Nanobody against an archaeal RNA-binding protein: side-chain changes at the interface

The target is an RNA-binding protein from an archaeon, and the sequence used here may be one domain of it. The binder is a nanobody, a single antibody domain that usually grips its target through three loops, CDR1, CDR2 and CDR3. Residues in both chains are numbered sequentially from the first one shown.

Target sequence: MRGARKMRIARRMASQSPTIRIGKAGITQGLVDEVSKQLDKRRVVKLRVLKSFLAEKTVEDVAADLARKTGSTLVEVRGHTFVLYRRRRLARRSK

Starting design: QVQLQESGGGLVQPGGSLRLSCAASGTTISNSVMGWYRQAPGKERELVASIWGLDGTRYAESVEGRFTISRDNVKNTLYLQMNSLKPEDTAMYYCRDFTLSSWGQGTQVTVSS

Predicted structure:
Amino acid sequence: MRGARKMRIARRMASQSPTIRIGKAGITQGLVDEVSKQLDKRRVVKLRVLKSFLAEKTVEDVAADLARKTGSTLVEVRGHTFVLYRRRRLARRSK
Amino acid sequence: QVQLQESGGGLVQPGGSLRLSCAASGTTISNSVMGWYRQAPGKERELVASIWGLDGTRYAESVEGRFTISRDNVKNTLYLQMNSLKPEDTAMYYCRDFTLSSWGQGTQVTVSS
């Protein structure tokens, strides 16, 4: 069922606009923190890699590096965009 | 101690087929971001195909429709099926684990009449 969830996420996210752009500064700690925040909130995030950064790296390089740094899973690559997913952790009961 | 070992290269006629294998040890390639690169003489190494998740794949424009990346999670092995081979596909082919930034040693593919 893990694969079926990833396929549903990929189909759902295909038509949505990216919420984070990765530019010339690359994968900074601020970017990692923002991606983690969105993953905590929604479990999924779609990112665009600006063309200027892709002159030196592939989308797969960027996606794999960011997935590792955020503890997330790459579920889709399309053009210059990719989608990360992170499982919901056991929720704390303190609100 | 991740090790990636490519095999399956060789000499083939234009229009022929080859299947490359990349046996992985020291890591589990399921759900990893994996790919195949190639490097022709005098050229930079280029990404040919990548795979992620269960069956997410992407291909270089020059090979789309002719090459298929796949993996066998039981055998922990990545594959590249290459059909309709052309002389311009001649290169050293490398397996890569993007997640661990690991490379294999390469296998030579030569397409000539």
């Amino acid at each position: 069922m893990r694969g079926a969830r990833k396929m549903r996420i990929a189909r759902r996210m295909a038509s949505q606009s990216p919420t984070i752009r990765i530019g010339k500064a690359g994968i900074t700690q601020g970017l990692v923190d923002e991606v983690s925040k969105q993953l905590d909130k929604r479990r999924v995030v779609k990112l665009r890699v600006l063309k200027s950064f892709l002159a030196e790296k592939t989308v797969e390089d960027v996606a794999a590096d960011l997935a590792r740094k955020t503890g997330s899973t790459l579920v889709e690559v399309r053009g210059h965009t990719f989608v990360l997913y992170r499982r919901r952790r056991l929720a704390r009961r303190s609100k | 101690q991740v090790q990636l070992q490519e095999s399956g290269g060789g000499l083939v006629q234009p229009g022929g087929s080859l299947r490359l294998s990349c046996a992985a040890s020291g890591t589990t390639i399921s759900n990893s971001v994996m790919g195949w690169y190639r490097q022709a003489p005098g050229k930079e190494r280029e990404l040919v195909a990548s795979i992620w998740g269960l069956d997410g794949t992407r291909y270089a424009e020059s090979v789309e429709g002719r090459f298929t990346i796949s993996r066998d999670n039981v055998k922990n092995t990545l594959y590249l099926q290459m059909n309709s081979l052309k002389p311009e596909d001649t290169a050293m082919y490398y397996c890569r684990d993007f997640t661990l930034s690991s490379w294999g040693q390469g296998t030579q593919v030569t397409v000539s009449s």

Every effect on binding described on this page comes from a structure prediction model, not from a laboratory test, and the structures are computed too. Whether any of these designs really binds is unknown.

In its modelled pose, the starting design sat across two helices and a strand of the target. From CDR1, Val33 lay against Glu60, Ala64 and Leu74. CDR2 supplied most of the contact: Ser50 hydrogen-bonded to Glu60, Arg58 formed a salt bridge with the same glutamate, Trp52 covered the strand from Leu74 to Val77, and Leu54 and Asp55 reached Gly3 and Met7 near the target's N-terminus. In CDR3, Arg96 paired with Asp61, and Phe98 rested on Glu60 and Asp61. Leu47, a framework residue, touched Thr58. Each candidate below was built on the working design, meaning the best one so far, and compared with it.

The first candidate carried Arg96Lys, in CDR3. With this change, predicted binding came out stronger than for the working design. Arg96 had formed a salt bridge with the target's Asp61, and Lys96 formed it too. Both side chains are positively charged, so either suits an acidic partner; the contacts do not show why lysine scored higher. Lys96 was carried forward.

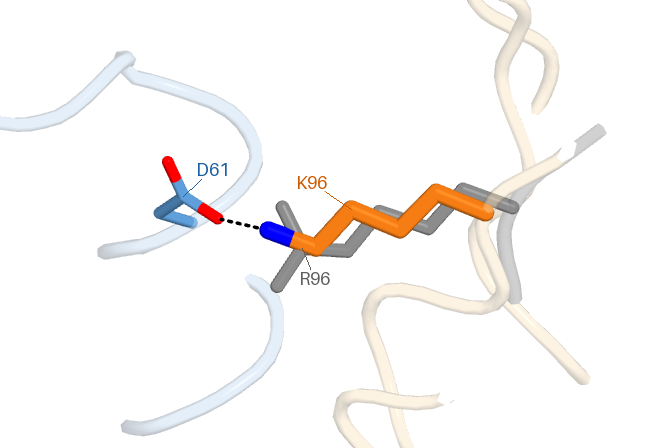
Arg96Lys in close-up, with the old side chain in gray, the new one in orange and the target's Asp61 in blue. Dashes in these pictures mark polar contacts in a single prediction; the text counts only contacts that most of the models share.

The next candidate combined Asp55Ser in CDR2 with Phe98Leu in CDR3. What the pair did to predicted binding was weaken it severely. Asp55 had made only slight contact with Met7, and Ser55 made none that lasted. Phe98 had covered Glu60 and Asp61, while Leu98 kept only Glu60. Trp52 also lost its contacts with Val75 and Glu76. The loss of an aromatic ring at 98 may have mattered, but this candidate could not separate the two changes. Neither was kept.

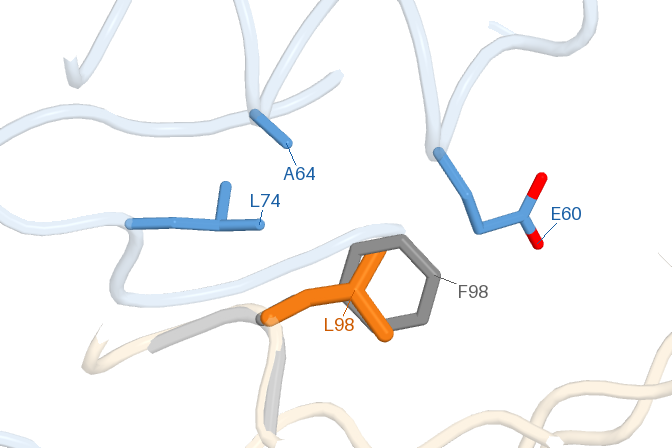
Phe98Leu in close-up, with the old binder laid onto the new pose and the target's Glu60, Ala64 and Leu74 drawn.

Ser50Ile came next, in CDR2. If this change was applied to the binder, binding was predicted to go down sharply. Ser50 had been hydrogen-bonded to Glu60 and in close contact with it. For Ile50 the model gave no placement it could trust, so its new contacts cannot be read. A likely reason is that isoleucine is bulkier than serine and its side chain cannot hydrogen-bond to the glutamate. Ser50 stayed.

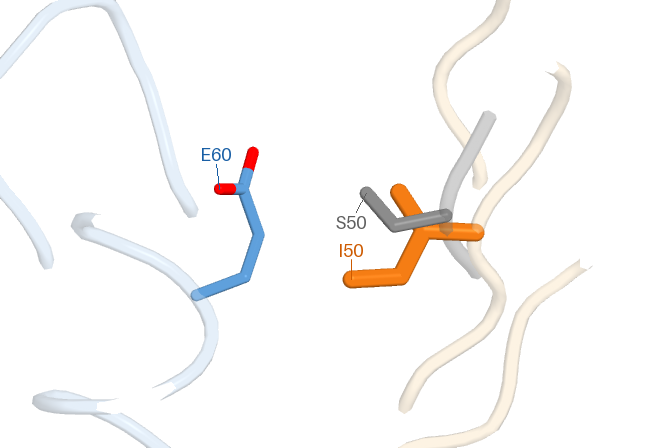
Ser50Ile in close-up, with the target's Glu60 drawn.

Another CDR2 candidate carried Trp52Tyr. Seemingly, its affinity for the target, as modelled, was higher than that of the working design. Trp52 had lain along Leu74, Val75, Glu76 and Val77 and hydrogen-bonded to the backbone of Val75. Tyr52 covered the same four residues, but its hydrogen bond went to the backbone of Val77. Next to it, Gly53 gained a backbone-to-backbone hydrogen bond with Leu74. Perhaps the smaller aromatic ring simply fitted better along this strand. Tyr52 was carried forward.

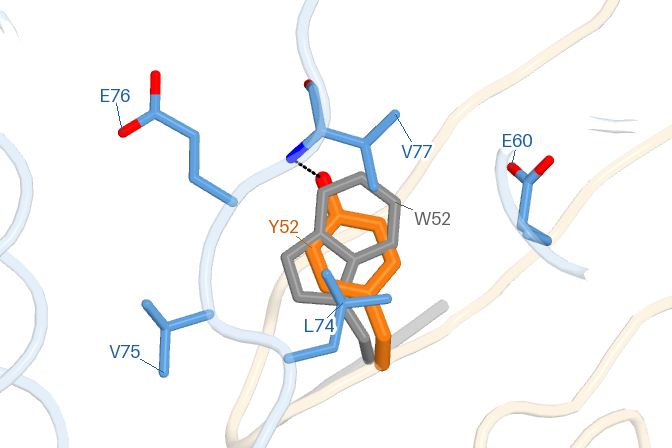
Trp52Tyr in close-up, with the target's Glu60, Leu74, Val75, Glu76 and Val77 drawn.

Asn31Glu changed a CDR1 residue at the rim of the interface. With it, predicted binding came out about equal to that of the working design. Neither Asn31 nor Glu31 made a steady contact with the target. That fits the flat result: a side chain with no partner, even a newly charged one, has little to act on. The working design kept Asn31.

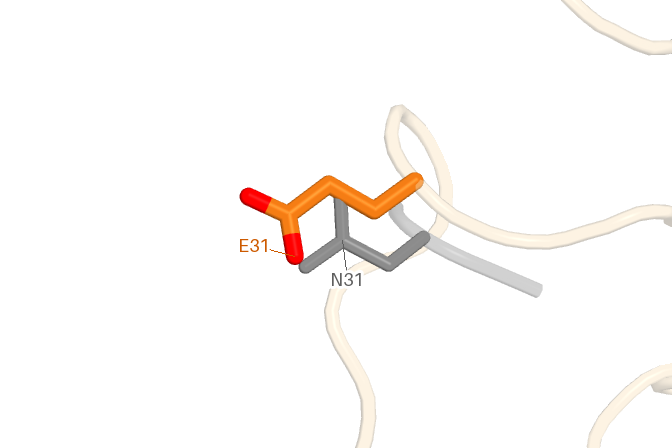
Asn31Glu in close-up, with no target residue near enough to be drawn.

The following candidate paired Val33Ile in CDR1 with Tyr52Phe in CDR2. What the two did to predicted binding was leave it about as it was. Ile33 touched Glu60, Ala64 and Leu74, just as Val33 had. Phe52 covered the same strand residues as Tyr52 but lost the hydrogen bond to the backbone of Val77. Elsewhere, Leu54 reached Ala4 and Asp55 formed a salt bridge with Arg11, yet no overall gain was predicted. Both changes preserved the nonpolar contact, which may be why so little moved. Neither was adopted.

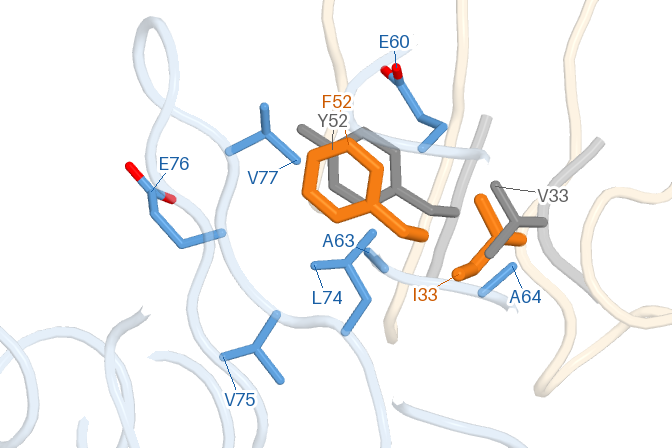
Tyr52Phe and Val33Ile in close-up, with the target's Glu60, Ala63, Ala64, Leu74, Val75, Glu76 and Val77 drawn.

Thr99Lys lay in CDR3. If it was applied to the binder, binding was predicted to drop a long way. Thr99 had only grazed Ala64 and Arg68, and Lys99 held no steady contact at all. The model also lost the salt bridge between Lys96 and Asp61 and the backbone hydrogen bond between Gly53 and Leu74, while Leu47 gained contact with Glu60. A plausible cause is repulsion, since the change puts a second positive charge near the target's Arg68. Thr99 was retained.

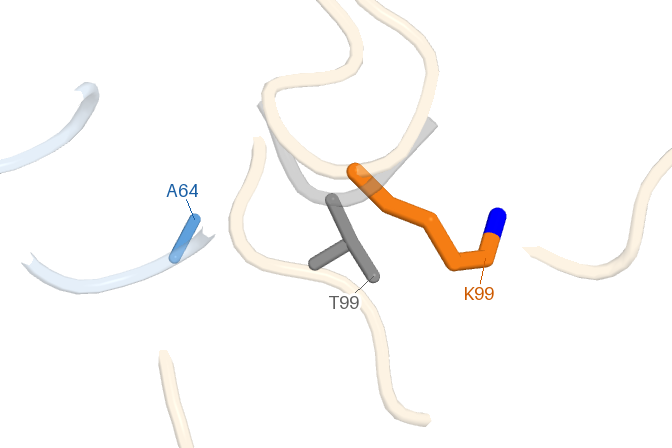
Thr99Lys in close-up, with the target's Ala64 drawn.

Leu54Glu was a change near the tip of CDR2. Seemingly, this variant's affinity, as predicted, was lower than that of the working design. Leu54 had rested against Gly3, and Glu54 still did. The contact survived, then, but its character changed: a charged group replaced a nonpolar one and found no opposite charge to pair with, which probably cost binding. Leu54 remained in place.

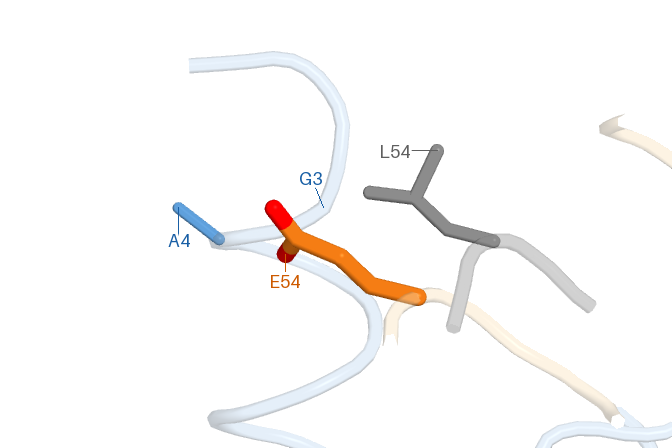
Leu54Glu in close-up, with the target's Gly3 and Ala4 drawn.

Phe98Leu returned, this time by itself. With it, binding came out much weaker than for the working design, again by prediction. Leu98 kept Glu60 and picked up Ala64 but lost Asp61. Several neighbors rearranged: Tyr37 hydrogen-bonded to Asp61, Leu47 and Arg58 leaned on Glu60, and Val33 let go of it. These new contacts did not make up for the loss, perhaps because leucine lacks the broad, flat face of phenylalanine. The result also shows that this change alone is enough for a large predicted drop, while the part played by Asp55Ser in the earlier pair remains unknown. Phe98 stayed.

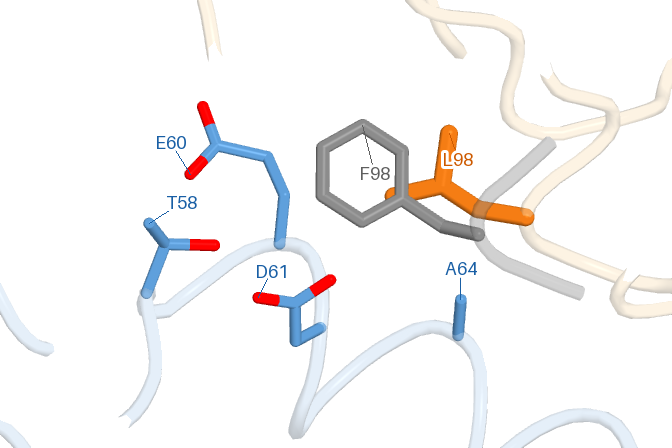
Phe98Leu in close-up, with the target's Thr58, Glu60, Asp61 and Ala64 drawn.

Gly53Lys was a change in the middle of CDR2. What it did to predicted binding was weaken it greatly. Gly53 had contributed its backbone hydrogen bond with Leu74. Lys53 lost that bond and lay instead against Lys6, another positive charge. Val33 came away from Glu60 and Ala64, and Tyr52 left Val75 and hydrogen-bonded to Glu60. Glycine has no side chain, so a long one here probably forced the loop to move. Gly53 was kept.

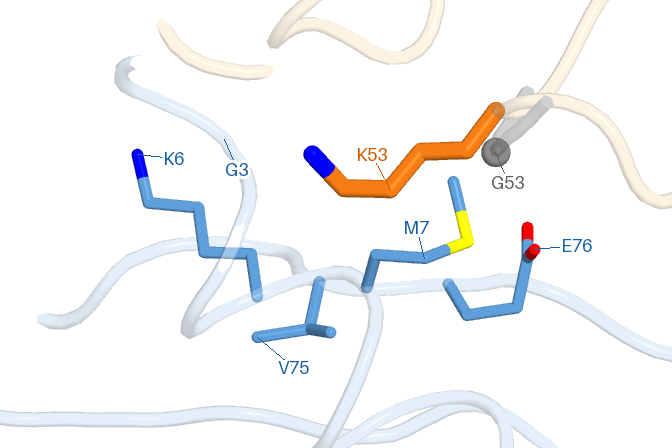
Gly53Lys in close-up, with the old binder laid onto the new pose and the target's Gly3, Lys6, Met7, Val75 and Glu76 drawn.

Leu54Trp came back to the tip of CDR2. If this change was applied, binding was predicted to go up. Leu54 had touched only Gly3, whereas Trp54 lay against Lys6, Ala10, Val75 and Tyr85, bridging the N-terminal helix and the strands. The large aromatic surface of tryptophan probably covers more of this mostly nonpolar area than leucine can. Trp54 joined the working design.

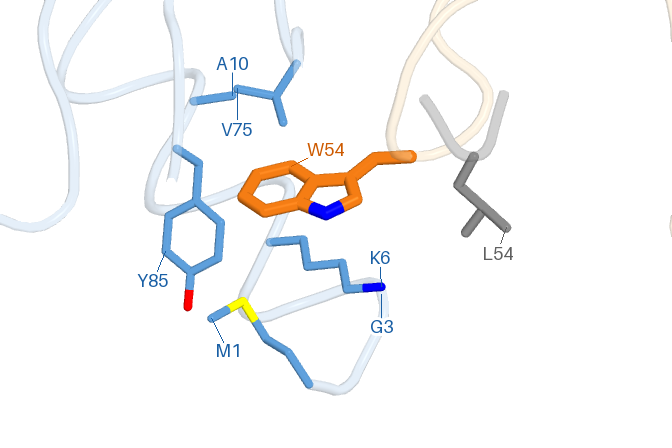
Leu54Trp in close-up, with the target's Met1, Gly3, Lys6, Ala10, Val75 and Tyr85 drawn.

Gly53Tyr tested the neighboring position again. Seemingly, the variant's affinity, as modelled, was far lower than that of the working design. Gly53 had been held by its backbone hydrogen bond with Leu74, and the model could not place Tyr53 reliably, so nothing firm can be said about new contacts. As with lysine, the likely problem is bulk where glycine had none. Gly53 stayed.

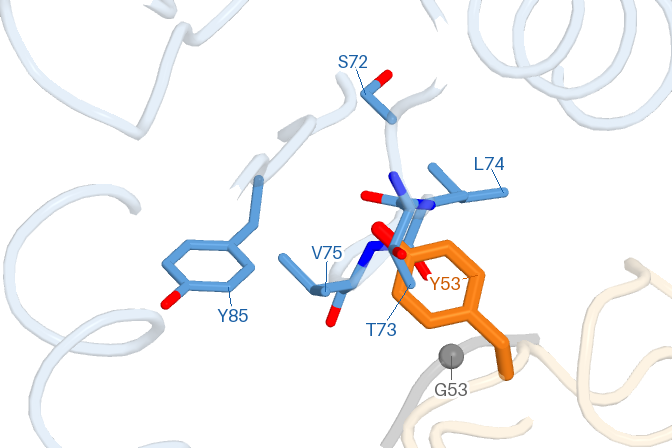
Gly53Tyr in close-up, with the variant laid onto the earlier design's pose and the target's Ser72, Thr73, Leu74, Val75 and Tyr85 drawn.

Tyr52His put a smaller, more polar ring at the center of CDR2. With it, predicted binding came out much weaker than for the working design. His52 still hydrogen-bonded to the backbone of Val77 and gained a hydrogen bond to Glu60, but of the four strand residues Tyr52 had covered, it lay against Val77 alone. The whole binder shifted: Val33 swapped Glu60 and Ala64 for Glu76, Asn31 met Met7, Ser32 hydrogen-bonded to Lys6, and Gly53 lost its bond with Leu74. Histidine's polarity probably suits this strand poorly. Tyr52 was retained.

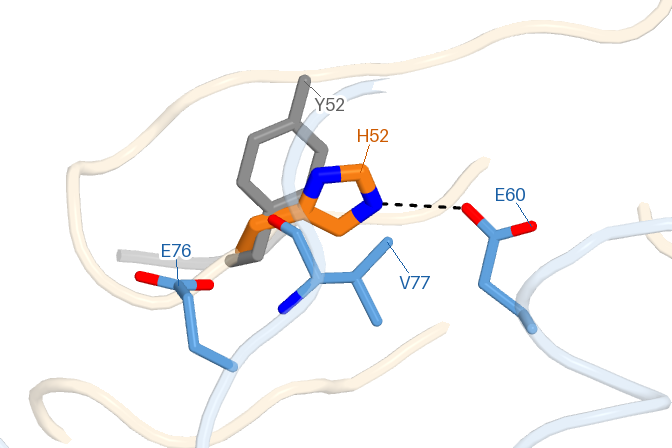
Tyr52His in close-up, with the old binder laid onto the new pose and the target's Glu60, Glu76 and Val77 drawn.

Ser50Ala removed a single hydroxyl group in CDR2. What it did to predicted binding was weaken it, though less drastically than isoleucine had. Ala50 still touched Glu60 but could not hydrogen-bond to it. Tyr52 turned to Glu60 instead, giving up its hydrogen bond to the backbone of Val77, and Val33 and Leu47 lost their contacts with Glu60 and Thr58. The missing hydrogen bond is the simplest explanation. Ser50 stayed.

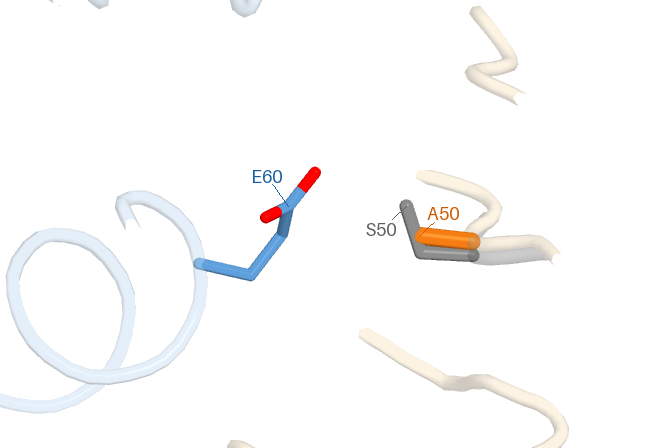
Ser50Ala in close-up, with the target's Glu60 drawn.

Arg58Leu was a change at the far end of CDR2. If it was applied to the binder, binding was predicted to go down. Arg58 had formed its salt bridge with Glu60 and also lain against Val77. Leu58 kept Val77 but, being uncharged, could not pair with the glutamate. Trp54 gained a backbone hydrogen bond to Lys6 and a contact with Ile9, while Leu47 lost Thr58. Losing the charge pair probably outweighed those gains. Arg58 was kept.

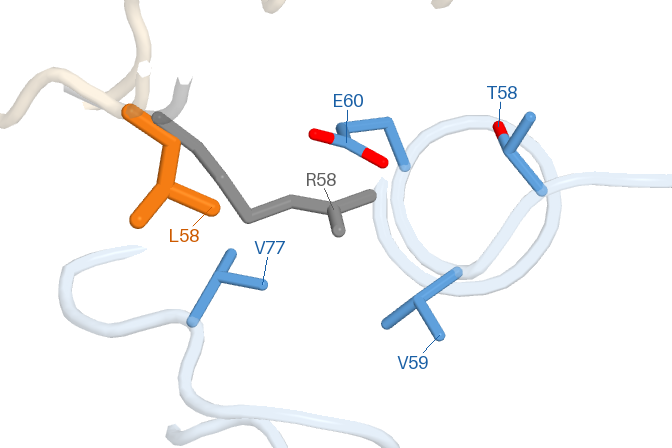
Arg58Leu in close-up, with the target's Thr58, Val59, Glu60 and Val77 drawn.

The next candidate combined Arg58Gln in CDR2 with Phe98Met in CDR3. Seemingly, its affinity, as predicted, was far lower than that of the working design. Gln58 touched Glu60 and Val77 and hydrogen-bonded to the backbone of Val77, but had no charge for a salt bridge. Met98 kept both of Phe98's contacts, with Glu60 and Asp61, though without an aromatic ring. Ser50 lost its hold on Glu60 altogether. Either change could have contributed, and their shares cannot be separated. Neither was adopted.

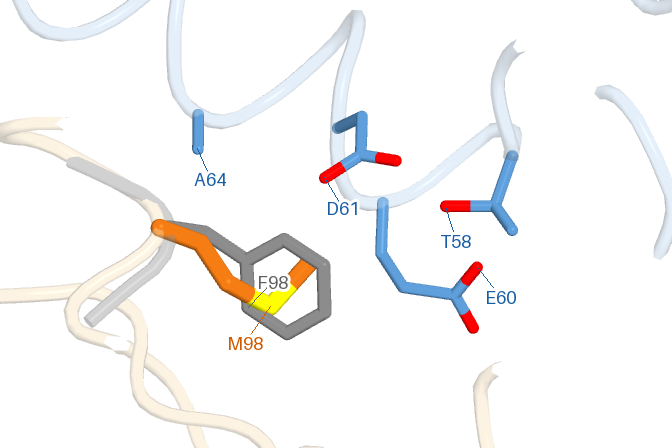
Phe98Met in close-up, with the target's Thr58, Glu60, Asp61 and Ala64 drawn.

Ser32Arg in CDR1 and Gly56Gln in CDR2 were made together. With them, predicted binding came out stronger than for the working design. Neither Ser32 nor Arg32 made a steady contact with the target. Gly56 had made none either, but Gln56 lay against Met7, and Asn31 gained a contact with Thr73. The longer glutamine may help by covering the methionine, but the two changes were never separated, so the credit stays undivided. Both were carried forward.

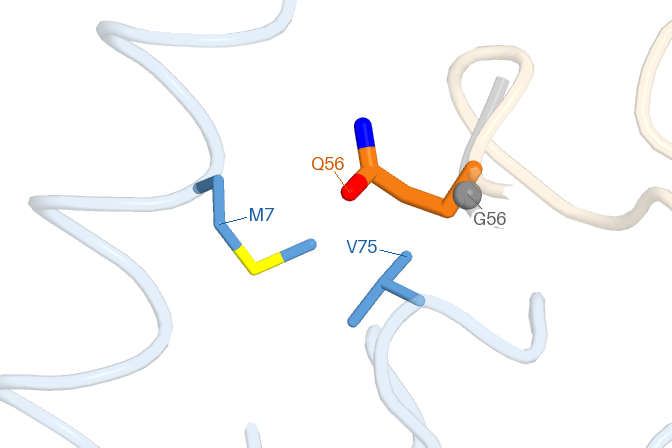
Gly56Gln in close-up, with the target's Met7 and Val75 drawn.

Ser50Arg and Arg58Leu, both in CDR2, formed another pair. What they did to predicted binding was weaken it severely. Ser50 and Arg58 had both been engaged with Glu60, and the model could place neither replacement reliably. Arg58Leu alone had cost less in a slightly earlier design, which hints that the bulky arginine at 50 added to the damage, though the pair does not prove it. Both original residues stayed.

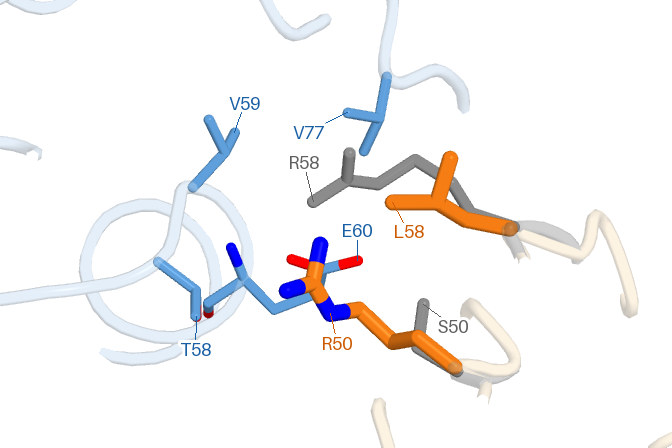
Ser50Arg and Arg58Leu in close-up, with the variant laid onto the earlier design's pose and the target's Thr58, Val59, Glu60 and Val77 drawn.

Tyr52Phe was then tried without a partner. If it was applied to the binder, binding was predicted to stay flat. Phe52 lay along Leu74, Val75, Glu76 and Val77 as Tyr52 had, but without the hydrogen bond to the backbone of Val77. That bond therefore seems to add little beyond what the aromatic ring provides. Tyr52 remained.

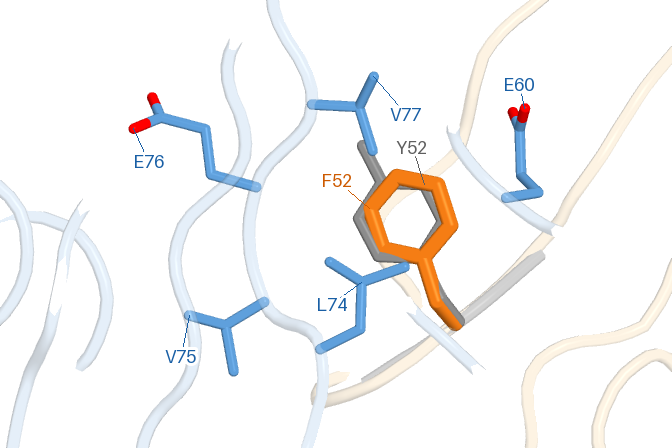
Tyr52Phe in close-up, with the target's Glu60, Leu74, Val75, Glu76 and Val77 drawn.

The best design overall was therefore the one carrying Arg96Lys, Trp52Tyr, Leu54Trp, Ser32Arg and Gly56Gln. Its predicted binding was far stronger than that of the starting design, and the model was confident of its interface.

Final design: QVQLQESGGGLVQPGGSLRLSCAASGTTISNRVMGWYRQAPGKERELVASIYGWDQTRYAESVEGRFTISRDNVKNTLYLQMNSLKPEDTAMYYCKDFTLSSWGQGTQVTVSS

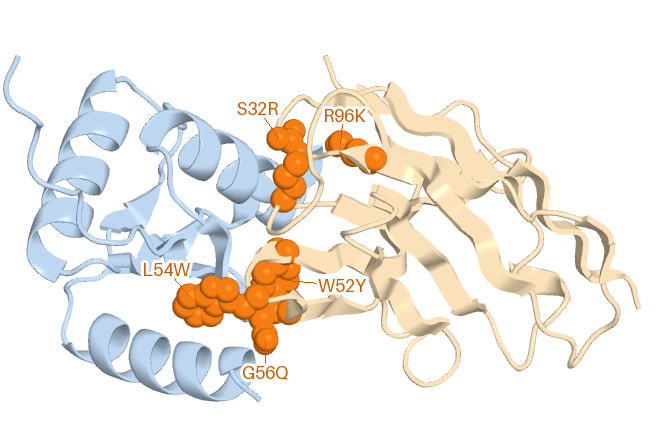
The whole final complex, with the target in pale blue, the binder in pale orange and the side chains that differ from the start shown as orange spheres.

Taken together, the predictions favor a binder that treats this site as a nonpolar strand and helix surface bordered by acidic residues. Along the strand from Leu74 to Val77, position 52 wants an aromatic, largely nonpolar ring: tyrosine was favored over tryptophan, phenylalanine matched it, and histidine did badly. Position 54 wants a broad aromatic such as tryptophan, reaching Lys6, Ala10, Val75 and Tyr85, and not a negative charge. Between them, position 53 is best left as glycine, since both larger side chains tried there were predicted to cost a great deal.

Around Glu60, the predictions favor a small side chain at 50 that can hydrogen-bond, as serine does, and a positive charge at 58. Next to it, Asp61 calls for a positive charge at 96, with lysine favored over arginine. Phenylalanine is the safest choice at 98: leucine alone was costly, while methionine was tried only alongside another change. Position 33 accepts valine, and probably isoleucine. A lysine at 99, close to Arg68, is best avoided. Glutamine at 56 together with arginine at 32 was favored, but which of them helps is unresolved. At 31, where the side chain had no steady contact when it was tested, a change made little difference.